The starting design is a 94-residue minibinder that lays two strands and a helix against a glutathione peroxidase from Erythrobacteraceae.

Target sequence: MTDDTKAEETKPQTPPMQLSVNPKSQHFDVDVLQRGVGIKFKDRVRTDIEEYNIPEGWVRVQAGKTVDRNGNPLTLKLNGPVEAWFEDLGDNPPVAKAG

Starting binder sequence: SKFIITVEAKTAEEFKRKMNKALEEVKRIIKENGVKYVRVIYYAIDENGKKDVQENVIPSESIESLFDAFIELAEEGDINKVIIDFAGFFKKYQ

Structure prediction before any mutation:
């Protein structure tokens, strides 16, 4: 069941509560990612986040070129508060955050 | 243990220094013993100082890249302790 994107006047104002850049993830969403998503983790803006979950309070960060035992890119899980916003909404965008 | 290397520090600068020094020893152990996989443990710190222990097994050729990632994470205040565990990987080509 896919989210139906309407005209540009109805586009979401906050990113989803979970998002992944990995095409194999059920949380991969190219329409969301193409808008640019800013992410703050533990009050710091990060550019190394591969996946986040706002309600559960975690991120997975890319570990450079590191791979796991199966040859897949390694991510490192970190716990803490996550906030996200769309980068295409200007200087003071609405912020997705936990509750 | 002689097959476990621990890096822990109070500051990111001290952590980086210790990690860079430890990398030389880790690379020596890998080369001298034909180590193919390394078990790596890190202590992720949340905003309240609560620690979450995470574990990965990685190919030995990825150790330098992983050390660089750990140094960056320590600069962000995300981790302060790493254990490199070679136990169990010396017996064979495993």
């Amino acid at each position: 069941m896919t989210d139906d994107t309407k005209a540009e006047e109805t586009k979401p104002q906050t990113p989803p509560m979970q998002l992944s850049v990995n095409p194999k993830s059920q949380h991969f969403d190219v329409d969301v990612l193409q808008r640019g998503v800013g992410i703050k983790f533990k009050d710091r803006v990060r550019t190394d986040i591969e996946e986040y979950n706002i309600p559960e309070g975690w991120v997975r960060v890319q570990a450079g070129k590191t791979v796991d035992r199966n040859g897949n890119p390694l991510t490192l899980k970190l716990n803490g508060p996550v906030e996200a916003w769309f980068e295409d909404l200007g200087d003071n965008p609405p912020v997705a955050k936990a509750g | 243990s002689k097959f476990i290397i621990t890096v822990e520090a109070k500051t990111a600068e001290e952590f980086k220094r210790k990690m860079n020094k430890a990398l030389e020893e880790v690379k020596r152990i890998i080369k001298e013993n034909g180590v193919k996989y390394v078990r790596v443990i890190y202590y992720a710190i949340d905003e309240n100082g609560k620690k979450d222990v995470q574990e990965n097994v990685i190919p030995s050729e990825s150790i330098e890249s992983l050390f660089d990632a750990f140094i960056e994470l320590a600069e962000e205040g995300d981790i302060n302790k790493v254990i490199i565990d070679f136990a169990g990987f010396f017996k064979k080509y495993q």

Binder Y42, A44, F70 and L73 gather on a nonpolar patch formed by target V61, L76 and L78. On one side, the binder's third strand and second helix meet the target loop from A63 to R69. On the other, binder E76 and D78 pair with target K42, R44 and R46. Every structure and change in binding described here is computed, and none is measured.

If you make L66→I in this binder, predicted binding goes down. In the second helix, leucine rests against target T66 and L76, and its backbone hydrogen bonds to T66. Isoleucine trades all this for contact with target L74, perhaps because branching close to the backbone fits poorly here. The starting design remains the running best.

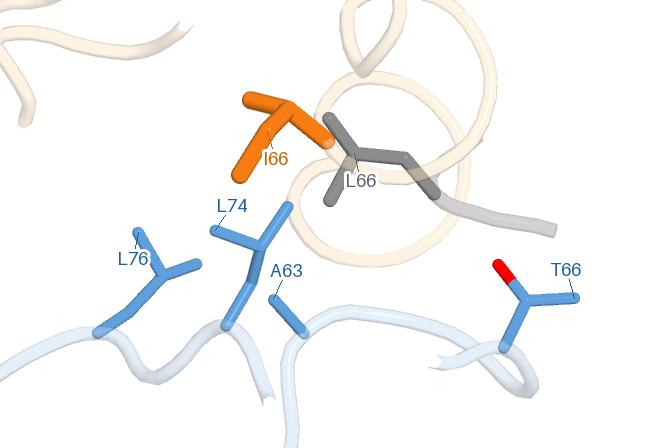
Binder L66→I near target A63, T66, L74 and L76, with the old side chain gray, the new one orange and target residues blue. These views use one predicted model apiece and draw its polar contacts as dashes; only those that persist from model to model count as bonds in the text.

The V57→I + D68→K candidate is predicted to bind about as well as the running best. On the third strand, I57 keeps valine's contact with target R69 and adds a backbone hydrogen bond to it as the binder shifts. Binder position 68 has no lasting contact either way. Losses near target K42 and P81 may offset the gain, and neither replacement is kept.

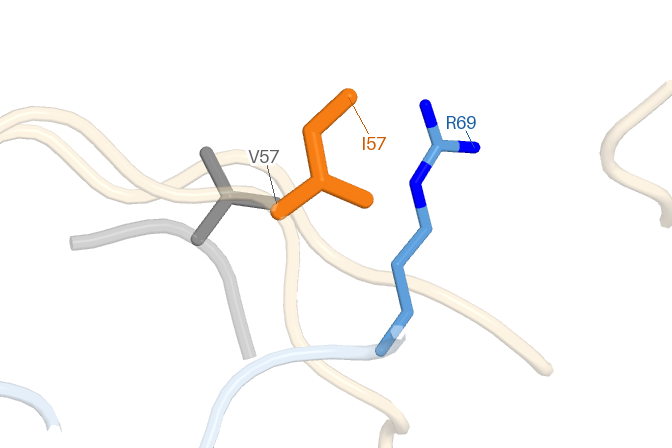
Binder V57→I beside target R69, with the old binder laid onto the new pose.

The I45→K + D46→Y change hurts predicted binding. Binder I45, at the end of the second strand, originally bonds through its backbone to target K42, while D46 grazes target K42 and N79. The candidate has no reliable placement. Adding a positive charge and removing a negative one near a target lysine may be unfavorable.

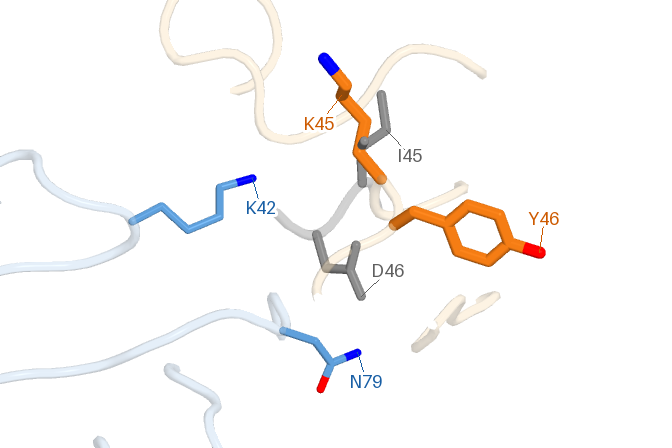
Binder I45→K + D46→Y with target K42 and N79.

If you make I45→V alone, predicted binding goes up. Valine gives up the backbone bond to target K42 and makes no persistent contact itself. The binder resettles: its Y42 moves a hydrogen bond from the backbone of target K77 to that of T75 and gains contact with target L74. The smaller side chain may help indirectly by permitting this seating. This candidate becomes the running best.

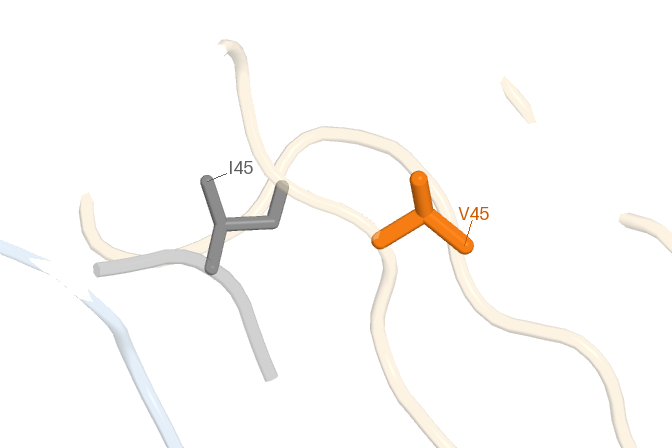
Binder I45→V, with the old binder laid onto the new pose and no target residue close enough to draw.

The V57→E + Q94→Y candidate is a worse predicted binder than the running best. Binder V57 and Q94 both make backbone hydrogen bonds with target R69 beforehand. Afterwards, E57 forms a salt bridge with that arginine, Y94 loses touch, and the binder slips back toward its original contacts. The charge pair apparently cannot make up for the lost bonds and packing.

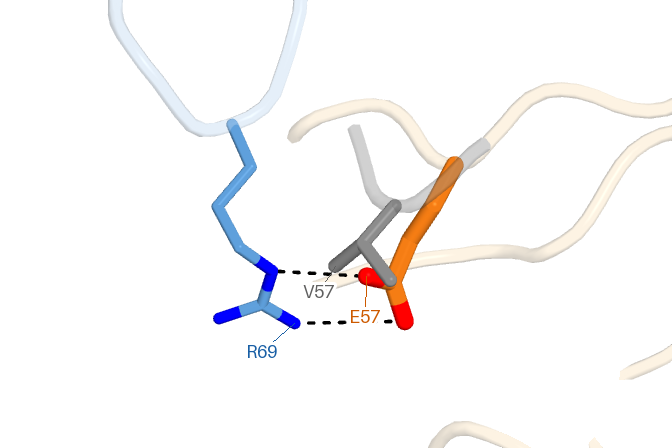
Binder V57→E beside target R69, with the old binder superposed on the new pose.

The K50→R + A69→V change badly hurts predicted binding. In the running best, binder loop residue K50 lies against target N79, and helix residue A69 against target A63. Both replacements add bulk, so crowding is possible, but the candidate's position is too uncertain for contacts to explain the loss.

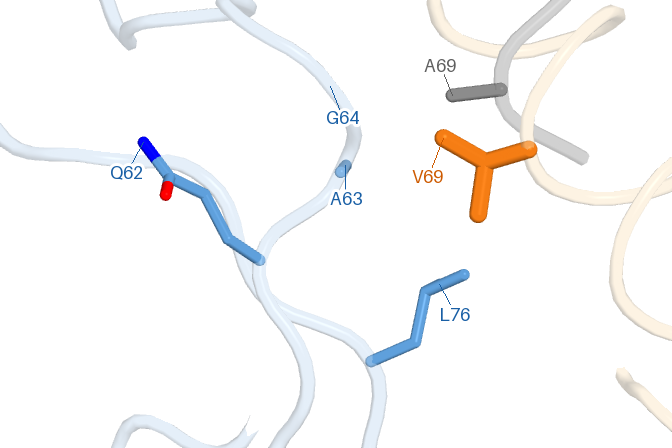
Binder A69→V among target Q62, A63, G64 and L76.

If you make N48→F + E76→L, predicted binding stays about level. In a binder loop, F48 reaches target N79, where asparagine made no steady contact. Binder L76 keeps the backbone bond to target R44 but loses glutamate's salt bridge and packing. The effects may cancel, or both may be small. Neither replacement is carried forward.

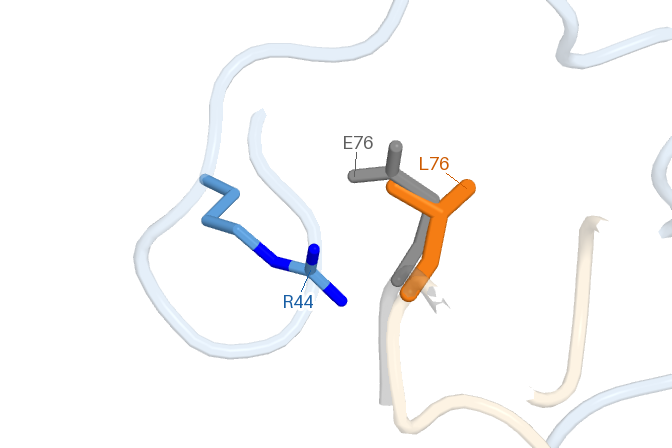
Binder E76→L beside target R44.

The Y42→W + I58→K candidate is predicted to bind far worse than the running best. Binder Y42 covers target L74 and L76 while bonding to the T75 backbone, and binder I58 touches target D68 and L74. No dependable pose emerges afterwards. Tryptophan is larger and lacks the hydroxyl, and lysine brings charge toward a leucine, so either could be responsible.

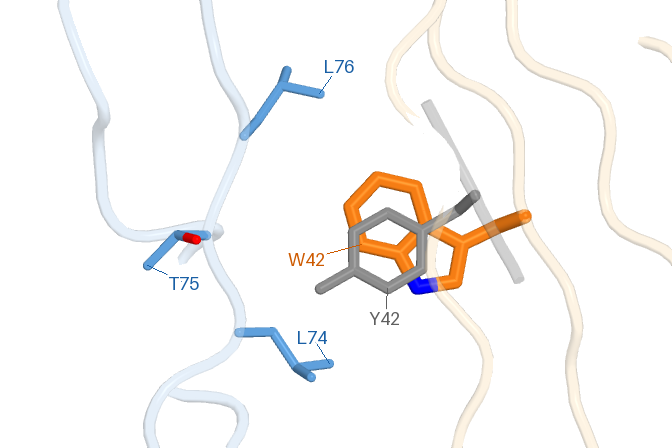
Binder Y42→W against target L74, T75 and L76.

The P59→G + L66→R change sharply weakens predicted binding. Binder P59 only brushes target V67, D68 and R69, whereas binder L66 sits against target T66 and L74. The candidate cannot be placed with confidence. Arginine would put a charge into that packed site, and glycine may loosen the end of the third strand.

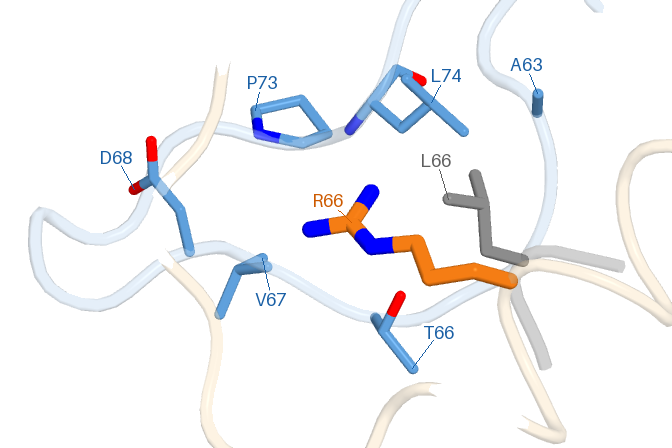
Binder L66→R with target A63, T66, V67, D68, P73 and L74.

If you make V57→I + S62→E, predicted binding rises. Binder I57 holds target R69 just as valine does. In the second helix, S62 scarcely reaches target T66, but the longer E62 hydrogen bonds to the backbone of target V67. Binder P59 also settles onto target D68 and R69. The new bond makes glutamate a plausible contributor, though it is never tested alone. Both replacements join V45 in the running best.

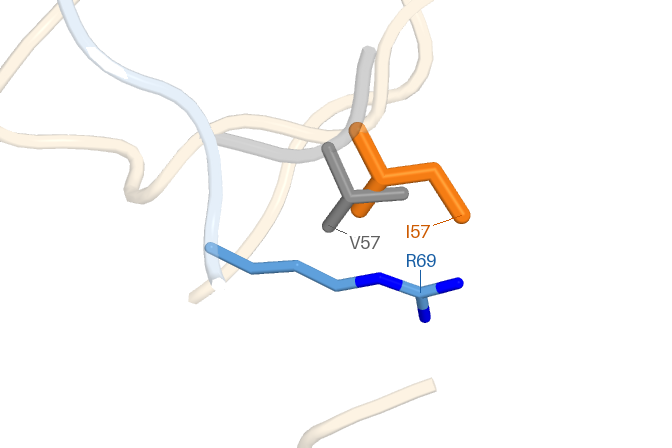
Binder V57→I next to target R69.

The S65→N + A69→V candidate roughly matches the running best in predicted binding. Binder N65 loses serine's hydrogen bonds to target T66, while V69 keeps alanine's contact with target A63. New contacts with target N79 and P81 may compensate. Valine is therefore tolerated at binder position 69 in this setting, which cautions against blaming it alone for the earlier drop. The pair is not kept.

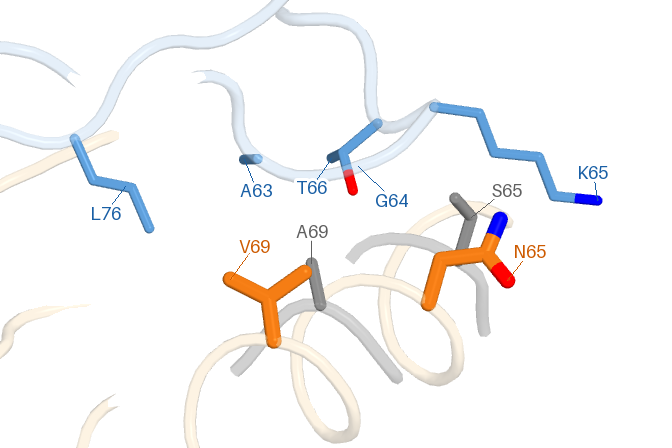
Binder S65→N + A69→V with target A63, G64, K65, T66 and L76.

The Q54→Y + N56→Q change greatly hurts predicted binding. On the binder's third strand, Q54 hydrogen bonds to target R60 and N56 leans on target L74. With both enlarged, no convincing arrangement is found, possibly because there is little room between this strand and the target.

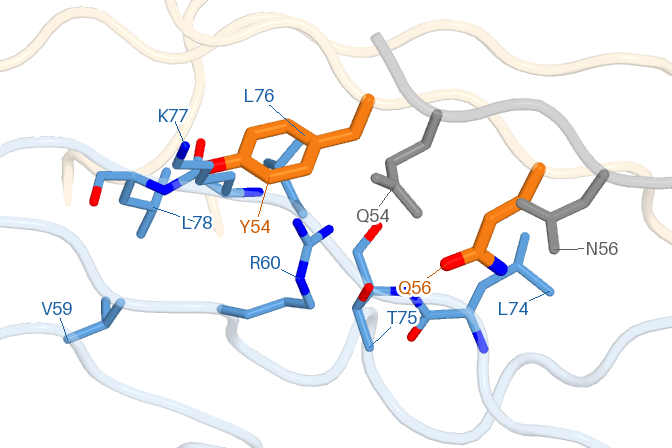
Binder Q54→Y + N56→Q laid onto the earlier pose, near target V59, R60 and L74 through L78.

If you make K16→E + L66→M, predicted binding goes up. Binder position 16, in the first helix, has no steady target contact in either form. M66 retains the backbone bond to target T66 and moves its packing from T66 to target L74, while binder Q54 lets go of target R60. Flexible, unbranched methionine may fit where isoleucine did not, though an indirect effect of the charge reversal is also possible. Both replacements enter the running best.

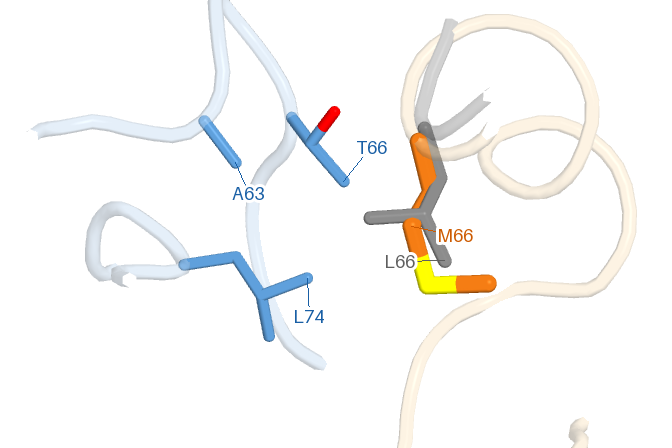
Binder L66→M with target A63, T66 and L74.

The N56→V + I79→V candidate is a far worse predicted binder than the running best. Binder position 56 moves from target L74 to L76, while loop position 79, once shortened, leaves target L76 and only skims L78. The binder shifts, and its Y42 also loses target L74. Poorer coverage of these leucines may account for the drop.

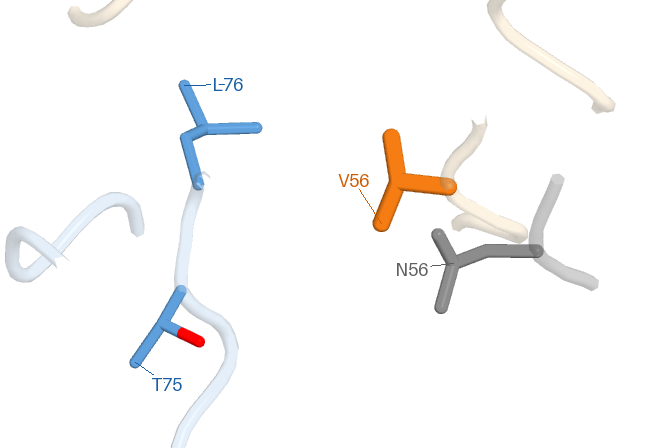
Binder N56→V near target T75 and L76, with the old binder laid onto the new pose.

The F86→L + F90→Y change severely hurts predicted binding. Both phenylalanines lie on the binder's fourth strand without lasting target contact, yet the candidate has no trustworthy pose. Direct contacts do not explain this, and the replacements may instead disturb the binder's own fold.

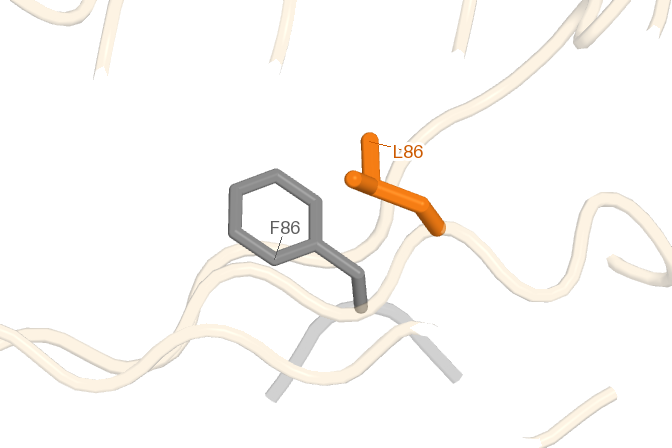
Binder F86→L laid onto the earlier pose, with no target residue close enough to draw.

If you make Y43→F + F90→Y, predicted binding falls steeply. Binder Y43, on the second strand, only grazes target L76, and F90 is outside the interface. Again the placement becomes uncertain. The shared F90→Y is a suspect, since an added hydroxyl could upset internal packing, but no candidate isolates it.

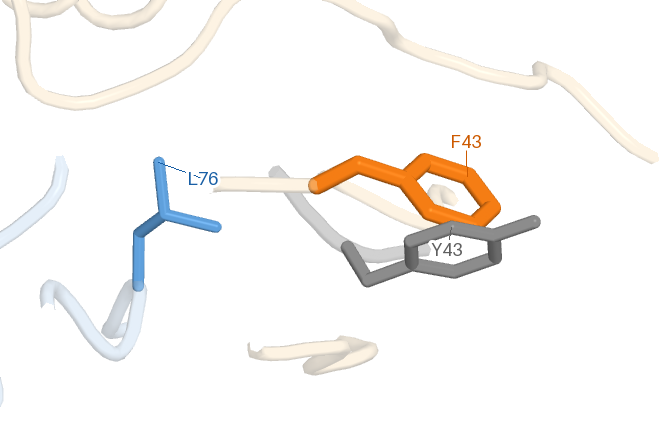
Binder Y43→F laid onto the earlier pose, beside target L76.

The D78→N change greatly weakens predicted binding. Binder loop residue D78 forms salt bridges with target R44 and R46 and rests on target L78. Asparagine keeps that packing and hydrogen bonds to target K42, but loses the salt bridges. Because the shape hardly changes, the negative charge is probably what matters. A new bridge from binder E76 to target R46 does not rescue it.

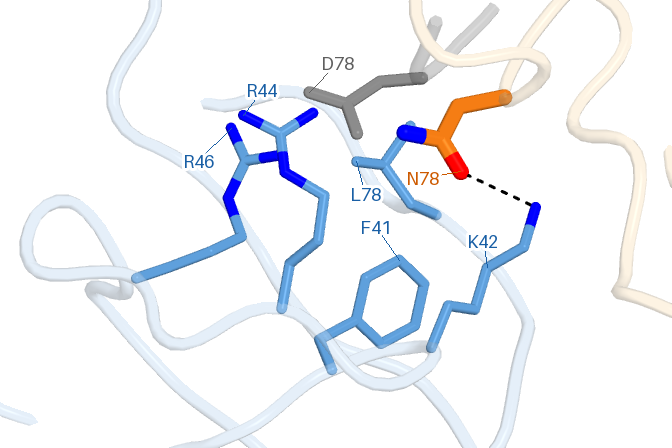
Binder D78→N among target F41, K42, R44, R46 and L78.

The K50→V + D78→E candidate is predicted to bind far less well than the running best. Binder K50 has only glancing contact with target N79, while D78 engages the target's R44 and R46. Glutamate preserves the charge, yet no reliable pose results. Its extra length may misplace the carboxylate, although the valine could also be responsible.

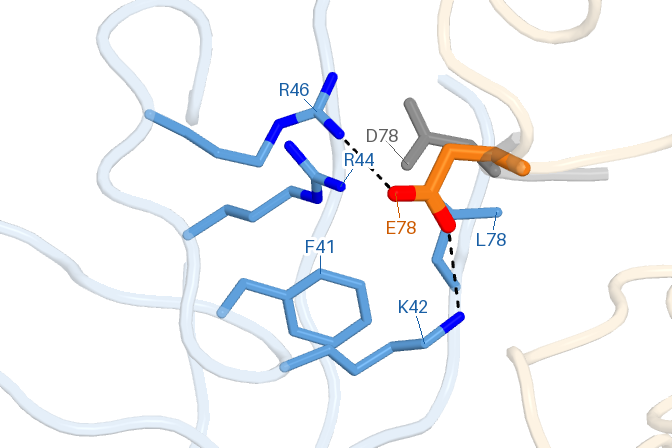
Binder D78→E among target F41, K42, R44, R46 and L78.

The best design overall carries K16→E + I45→V + V57→I + S62→E + L66→M. It is predicted to bind far better than the start, and its interface is modelled with confidence.

Final binder sequence: SKFIITVEAKTAEEFERKMNKALEEVKRIIKENGVKYVRVIYYAVDENGKKDVQENIIPSEEIESMFDAFIELAEEGDINKVIIDFAGFFKKYQ

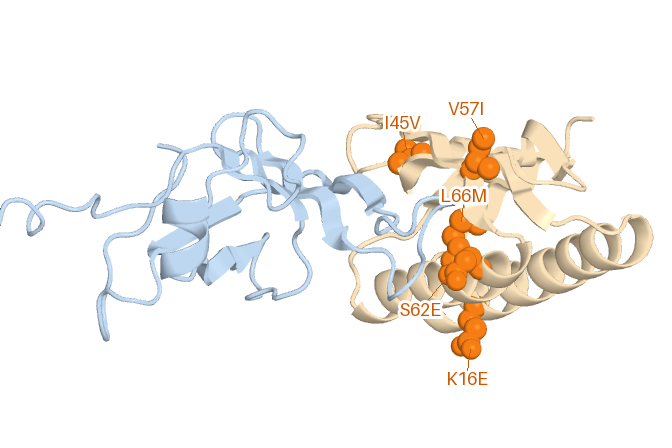
The whole final complex, with the target pale blue, the binder pale orange and side chains that differ from the start as orange spheres.

The predictions favor a binder that covers the target's leucine-rich strand and holds the polar loops on both sides. In the center, binder Y42 lies over target L74 and L76 and bonds to the T75 backbone, supported by nonpolar A44, M66, F70 and I79 and by polar Q54 and N56. Methionine or leucine suits binder position 66, and valine is preferred to isoleucine at 45, apparently for indirect reasons.

Along the target loop from T66 to R69, they favor isoleucine or valine at binder position 57, backbone paired with target R69, and a glutamate at 62, introduced together with I57, that reaches the backbone of target V67. On the opposite side, the clearest preference is for aspartate at binder position 78, facing target R44 and R46. The salt bridge from binder E76 appears more dispensable.

The predictions argue against neutralizing binder D78 or placing isoleucine at 66. With less certainty, because the replacements come in pairs, they also disfavor charges at binder positions 45, 57, 58 and 66, larger side chains at 42, 54, 56 and 78, a shorter one at 79, and changes to the fourth-strand phenylalanines that may support the fold.